Variants of a nanobody designed against the nucleoid-associated protein AUJ55_10525

The target is the bacterial nucleoid-associated protein AUJ55_10525, or possibly one domain of it.

Target sequence: MQKKMTDLQDELGQREVEGQAGGGQVSVRINGKREVLKVSIDPALVQDGDVAFLEDMVAAALNDGLTKVDEINKEAMSGLAGGLNIPGMNMPGFPF

Starting nanobody sequence: QVQLVESGGGSVQAGGSLRLSCAASGYTDGIISMAWFRQAPGKGDERVAVIRIDSGSTNYADSVKGRFTISQDNAKNTVYLQMNSLKPEDTALYYCASLAYSSDGPLQENWGQGTQVTVSS

Modelled complex:
Amino acid sequence: MQKKMTDLQDELGQREVEGQAGGGQVSVRINGKREVLKVSIDPALVQDGDVAFLEDMVAAALNDGLTKVDEINKEAMSGLAGGLNIPGMNMPGFPF
Amino acid sequence: QVQLVESGGGSVQAGGSLRLSCAASGYTDGIISMAWFRQAPGKGDERVAVIRIDSGSTNYADSVKGRFTISQDNAKNTVYLQMNSLKPEDTALYYCASLAYSSDGPLQENWGQGTQVTVSS
Repeated sequence: MQKKMTDLQDELGQREVEGQAGGGQVSVRINGKREVLKVSIDPALVQDGDVAFLEDMVAAALNDGLTKVDEINKEAMSGLAGGLNIPGMNMPGFPF
Repeated sequence: QVQLVESGGGSVQAGGSLRLSCAASGYTDGIISMAWFRQAPGKGDERVAVIRIDSGSTNYADSVKGRFTISQDNAKNTVYLQMNSLKPEDTALYYCASLAYSSDGPLQENWGQGTQVTVSS
């Protein structure tokens, strides 16, 4: 039981997605444990001088990435759920 | 969810003008800003112009300042890009994007499919 949960956490930590906004002018790397690994911003977007738009694009890129994390976690949890029920797990938004 | 449809692209001689339109539909109440981007052959995307819907504030890339104007028509849920004094360097696929809250979700970006602008010398 605990070993399967530890193995799932390790597997999720190895999976990465890229969230994007502005055709990739803002990108973020997020792993399956919902840890933000990197935020990348095109210098041209910074030079435009529109801080509010940049902040909104970063938020949109993060949310895009988190949606993708939910998708990969949903698939991983389907494999685990076939052998174990995990109380409180919600298929949208893993976990907790 | 917001759907965006661009129109108004085409071919024009250098020095000419075009007006692009981006019509928004679906859940439009959550839109906070609309932007025009362009993708030229062999180049990355460039943000061209932004308008904040609540304030009407605008921002332009240096490459288009004084030539392009973004505006909105709230009655039609539409933003426009008036492009004057066009140059061959303005040749690109132009597409609009919205930054919008959904009715029960977080801020998201939505994209149109784009409209081609070709400026010949």

The site is a largely helical surface on which target F53 and M57 lie beside the acidic D48, D50 and D56, with N63 further along and a turn at G22 alongside. The starting binder meets it with both framework and CDR residues. All structures and binding effects are computed, not measured. Numbering is sequential along each chain, mutations are always in the binder, and the baseline is the best design so far.

Bearing the S33Y/L107K substitutions, the binder is predicted to bind less strongly. No reliable complex emerges. In the baseline, S33 of CDR1 only grazes target F53, while L107 of CDR3 rests against target D56 and forms a backbone hydrogen bond with target N63. Lysine might seem a good partner for aspartate, but this pair of mutations shows no such benefit.

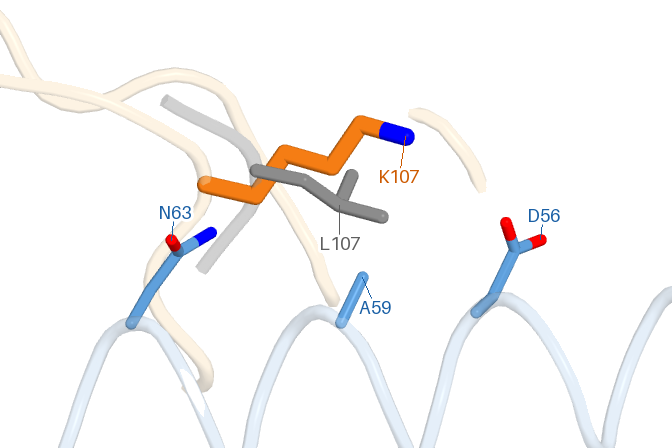
L107K beside target D56, A59 and N63, with the old side chain gray, the new one orange and target residues blue. Throughout, dashed lines are the polar contacts of just the one model drawn; the text follows the consensus of the predictions, so the two can differ.

Once I32Y/S33A is introduced, the predicted interaction weakens greatly, and no dependable pose remains. These CDR1 positions previously just brushed target D56 and F53, respectively, so lost contacts hardly explain the result. The bulky tyrosine or the removal of the serine hydroxyl may disturb the loop.

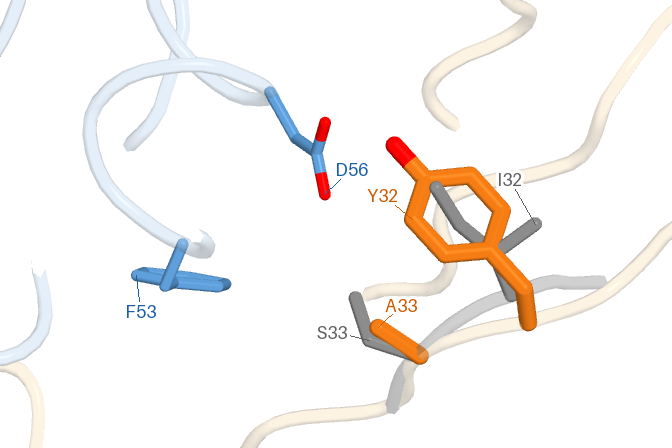
I32Y/S33A laid onto the baseline pose, with target F53 and D56.

For the complex, R52F/L99V/P106L/E109M is a strongly affinity-reducing change in the prediction. The binder no longer settles on the site. The mutations remove the salt bridge from CDR2 R52 to target D56 and the hydrogen bond from E109 to the target G22 backbone. They also shorten L99, which lay on target F53 and D56, and replace the proline beside target N63. Any of these could contribute.

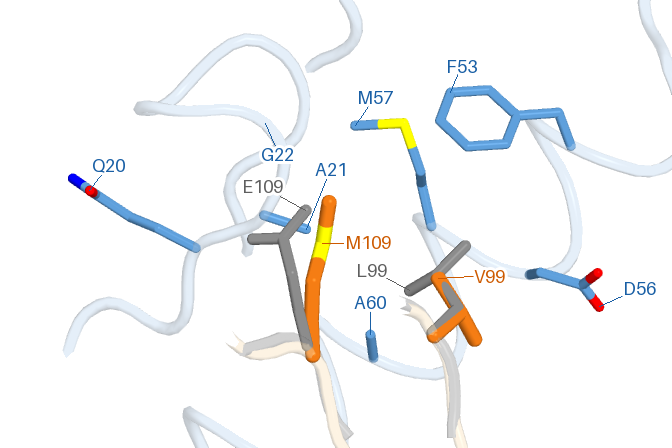
E109M and L99V laid onto the baseline pose, with target G22, F53 and D56.

With I32V/L107M, predicted binding improves over the baseline. V32 stays marginal, but M107 keeps the leucine's contacts and extends to target A59 and A60, whose small nonpolar side chains plausibly suit a long, flexible methionine. Binder L99 also reaches target M57, and binder N59 hydrogen-bonds to the target D48 backbone, although R47 loses its salt bridge to target D50. Both mutations are carried forward.

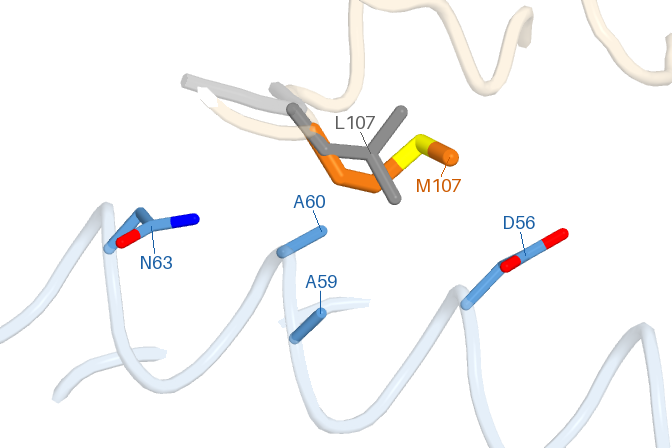
L107M with target D56, A59, A60 and N63.

Bearing S33L/N59Q/L99Q/E109D, the binder is expected to bind far less strongly, and it cannot be placed reliably. Glutamine at 99 puts a polar amide where leucine covered target F53 and M57, which is probably unfavorable. The changes at 59 and 109 alter the reach of side chains that bonded to the target backbone at D48 and G22, while S33L adds bulk near target F53.

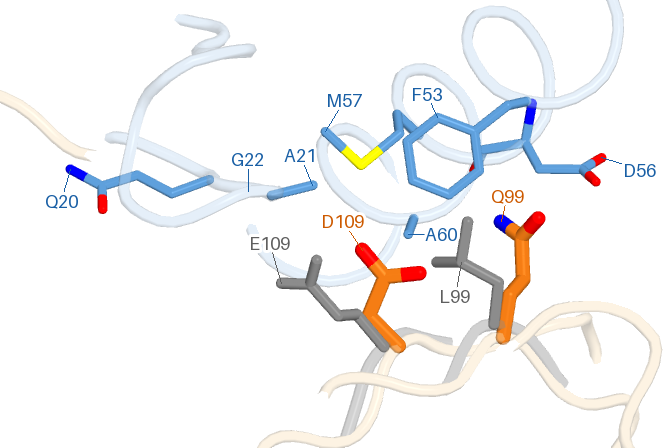
L99Q and E109D laid onto the baseline pose, with target G22, F53 and M57.

Once L99F/Q108V is introduced, the modelled interaction strengthens. F99 retains target F53, D56 and M57 and adds A60, suggesting that the ring covers this mostly nonpolar patch more fully. V108, like the glutamine, only skims target A60. Binder S33 now hydrogen-bonds to target D56, R47 regains target D50, and R52 meets target A52, though binder N59 loses its hydrogen bond. This variant becomes the baseline.

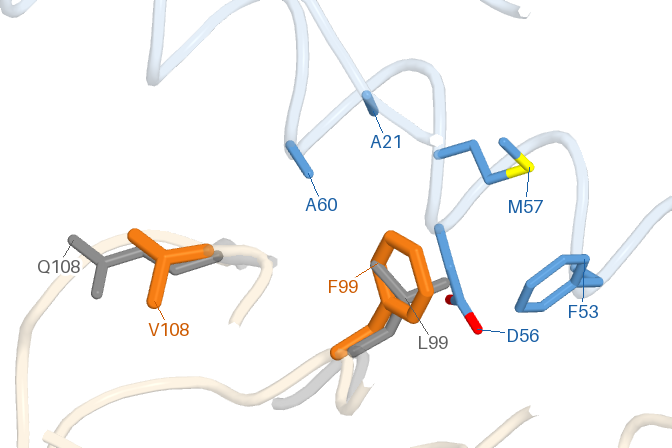
L99F/Q108V with target F53, D56, M57 and A60.

V50F/N59D/P106V/M107R is computed to reduce affinity sharply, leaving no credible pose. In CDR2, the valine against target F53 becomes much larger, and a negative charge arrives beside target D50. In CDR3, the proline at target N63 is replaced, and arginine takes the methionine's place over target A59 and A60. Crowding, repulsion and a poorly accommodated charge are all possible causes.

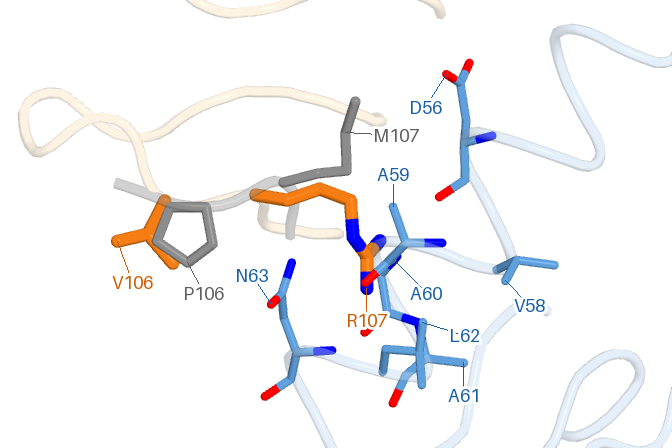
M107R and P106V laid onto the baseline pose, with target A59, A60 and N63.

With V32I/S33N/P106L/E109Y, predicted binding deteriorates greatly versus the baseline. None of the new residues holds a lasting contact. The hydrogen bonds from S33 to target D56 and from E109 to target G22 disappear, as does the packing of position 106 on target N63 and of R52 on target A52. The damage thus spans all the CDRs.

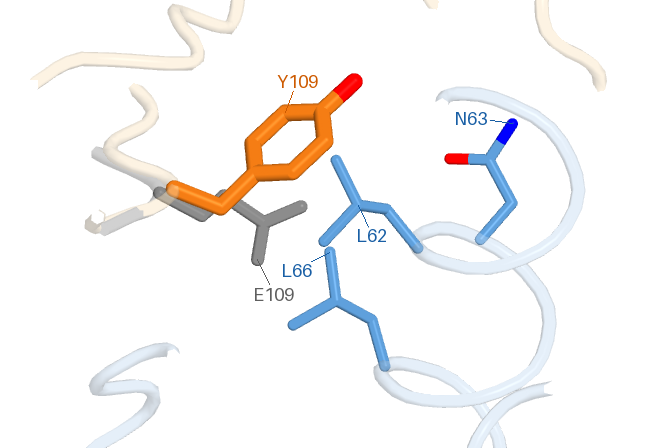
E109Y with target L62, N63 and L66, the baseline binder laid onto the new pose.

Bearing S33N/D104G, the binder is predicted to bind far more weakly, with no well-defined complex. S33 had bonded to target D56, and the larger asparagine may not reproduce that geometry. D104 had no persistent target contact, so any effect of the glycine is probably indirect, perhaps through a looser CDR3.

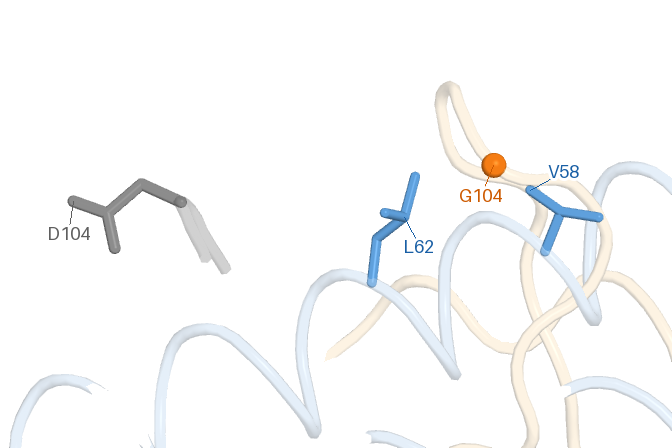
D104G laid onto the baseline pose, with target V58 and L62.

Once V50P/R52Q/N59E/F99M is introduced, the computed interaction weakens drastically, and a trustworthy pose is lacking. CDR2 gives up its salt bridge to target D56, gains an acid beside target D50, and receives a proline that may distort the strand facing target F53. CDR3 simultaneously loses the ring spanning target F53, M57 and A60.

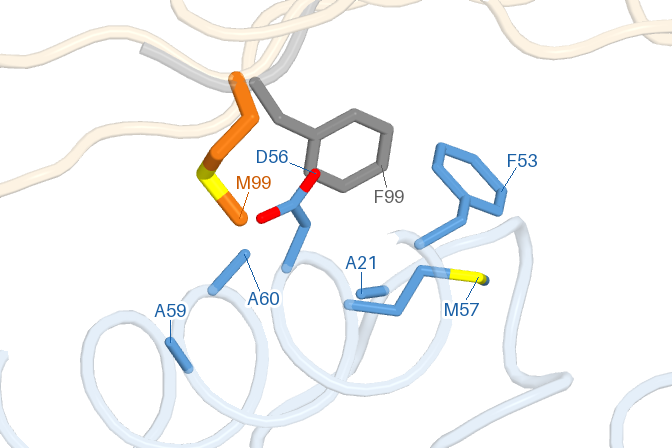
F99M laid onto the baseline pose, with target F53, D56, M57 and A60.

For the modelled complex, V50W/N59D is a strongly affinity-reducing change. It yields no convincing arrangement on the target. Tryptophan may be too large for the space that valine occupies against target F53, and aspartate would face the like charge of target D50. The pairing leaves their separate effects unresolved.

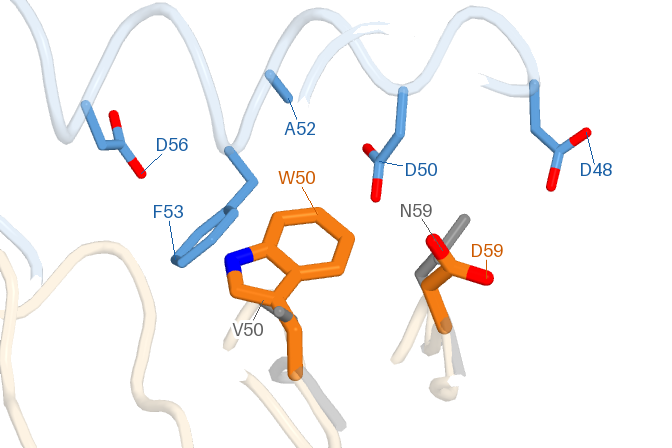
V50W/N59D with target D48, D50, F53 and D56.

With S33R/A35F/F99L/E109F, predicted binding holds roughly steady. R33 forms salt bridges with target D50 and D56 and, like F35, lies against target F53. F109 trades the hydrogen bond to target G22 for packing on A21, G22 and M57, while L99 falls short of target A60. In the framework, F37 leaves target F53, R47 loses its D50 salt bridge and D48 packing but bonds to target Q25, and W111 gains target G23. Gains and losses appear to cancel, and the baseline is retained.

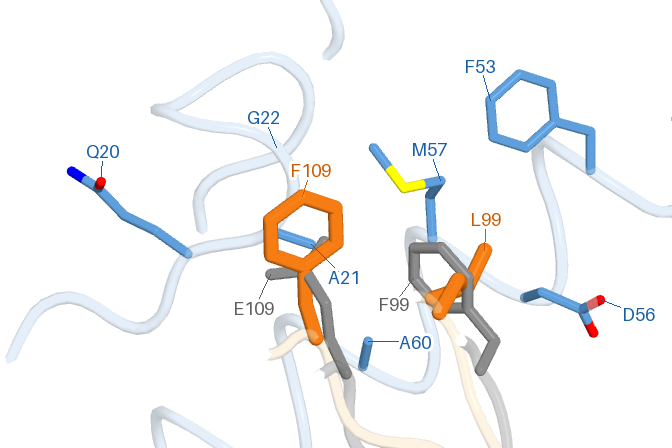
F99L and E109F with target A21, G22, F53, M57 and A60.

Bearing S33L/A35V/P106G/E109S, the binder is expected to bind much less strongly, and its placement becomes uncertain. Leucine cannot make the serine's hydrogen bond to target D56, and valine adds a branch against target F53. Glycine and serine meanwhile reduce the side chains that met target N63 and G22, respectively. No single cause can be isolated.

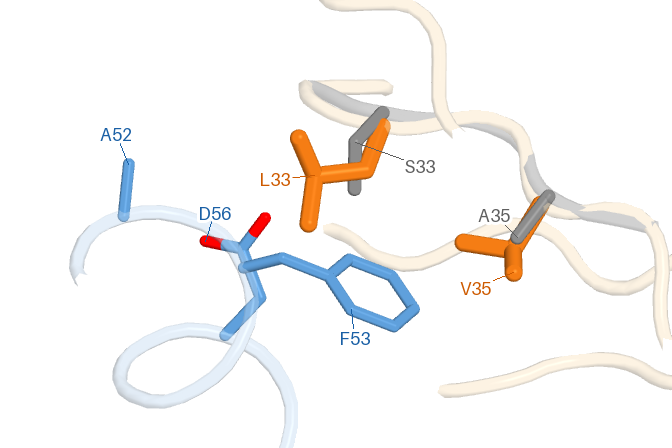
S33L and A35V laid onto the baseline pose, with target A52, F53 and D56.

Once A35S/R52H/N59D/P106F is introduced, the predicted interaction weakens. S35 and F106 still touch target F53 and N63, respectively. H52 bonds to target D50 and meets F53, but the salt bridge to target D56 is gone, and binder D59 sits close to the equally negative target D50. The S33 hydrogen bond and the salt bridge from R47 to target D50 also vanish. A poorer charge match is the likely explanation.

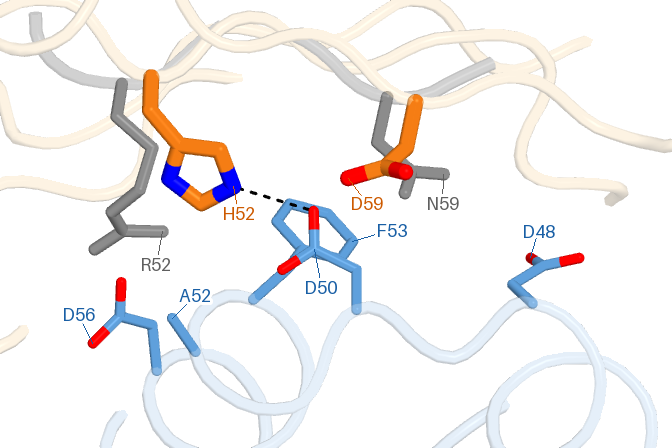
R52H and N59D with target D50, F53 and D56.

S33R/V50L is computed to reduce affinity. R33 pairs with target D50, and both new residues contact target F53, but the binder shifts. Binder R52, N59 and F99 pick up contacts with target D50, D48 and G22, respectively, while A35 and F37 come off target F53 and R47 loses its packing on target D48. Added salt bridges apparently do not compensate for the disturbed fit around F53.

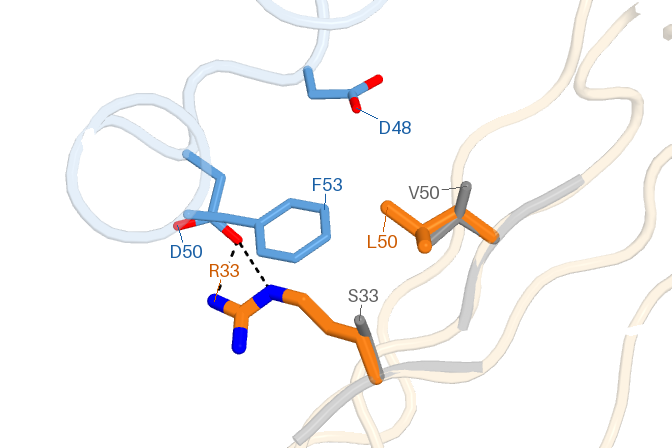
S33R/V50L with target D48, D50 and F53, the baseline binder laid onto the new pose.

With R52F/P106G/M107V/V108I, modelled binding deteriorates severely. The binder adopts a different pose. F52, unable to form a salt bridge with target D56, lies on target A44, L45 and D48. V107 moves to target F53, D56 and M57, G106 only grazes target D56, and I108 has no stable partner. Neither 106 nor 107 holds target N63, suggesting that CDR2 and CDR3 both lose their anchors.

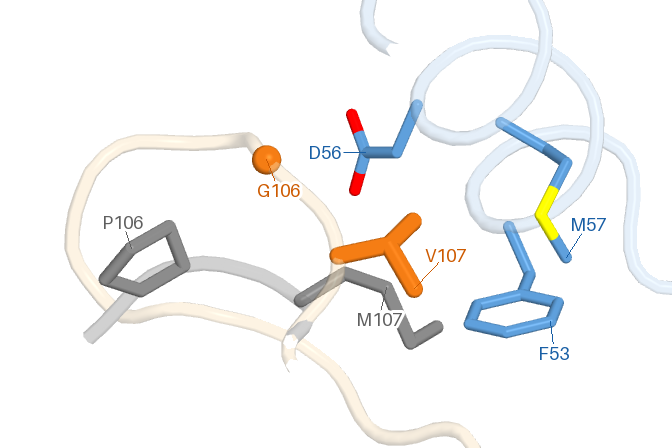
M107V and P106G with target F53, D56 and M57, the baseline binder laid onto the new pose.

Bearing D29S/M34I/A100S/P106K, the binder is predicted to bind more strongly. Positions 29, 34 and 100 make no sustained target contact before or after, and K106 touches target N63 as proline did. S33 loses its bond to target D56, and R52 leaves target A52, so the contacts do not explain the gain. A more positive binder may suit the acidic site, or the loops may be better supported. These mutations are kept.

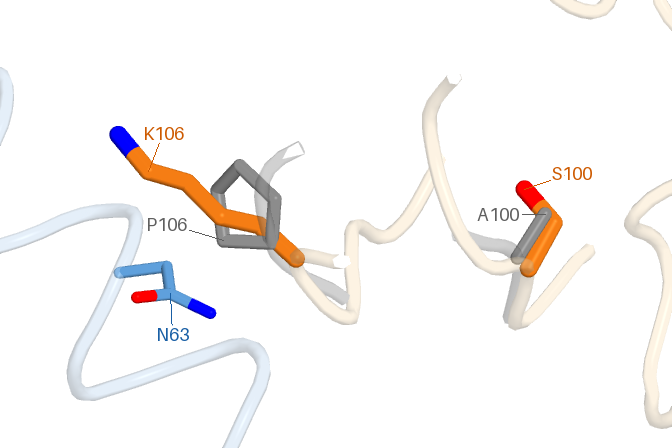
P106K and A100S with target N63.

The best design overall combines D29S/I32V/M34I/L99F/A100S/P106K/L107M/Q108V. It has a well-defined modelled interface and is predicted to bind far better than the starting nanobody.

Final sequence: QVQLVESGGGSVQAGGSLRLSCAASGYTSGIVSIAWFRQAPGKGDERVAVIRIDSGSTNYADSVKGRFTISQDNAKNTVYLQMNSLKPEDTALYYCASFSYSSDGKMVENWGQGTQVTVSS

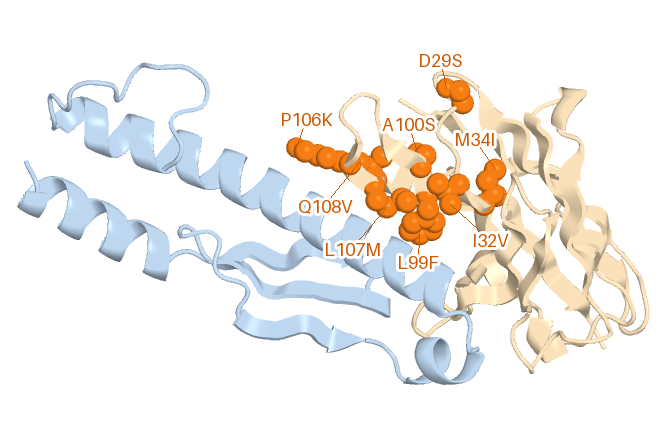
The final complex, target pale blue and binder pale orange, with side chains that differ from the start as orange spheres.

The predictions favor close nonpolar packing around target F53, supplied by binder A35, F37, V50 and F99, with F99 extending to target M57 and A60. Methionine at 107 covers target A59 and A60 while holding the backbone hydrogen bond to target N63, which K106 also touches. The acidic residues are best met by arginines, R47 for target D48 and D50 and R52 for target D56, with a neutral asparagine at binder position 59. Binder F37, E109 and W111 surround target G22, and binder D45 lies against target G23 and Q25.

The predictions disfavor variants that replace V50 or R52, put an acid at 59 or place a positive charge at 107. Positions 33, 35 and 109 accept larger residues in one combination, without net gain. Because every variant carries several mutations, these preferences are inferred from combinations and are not established for any residue alone.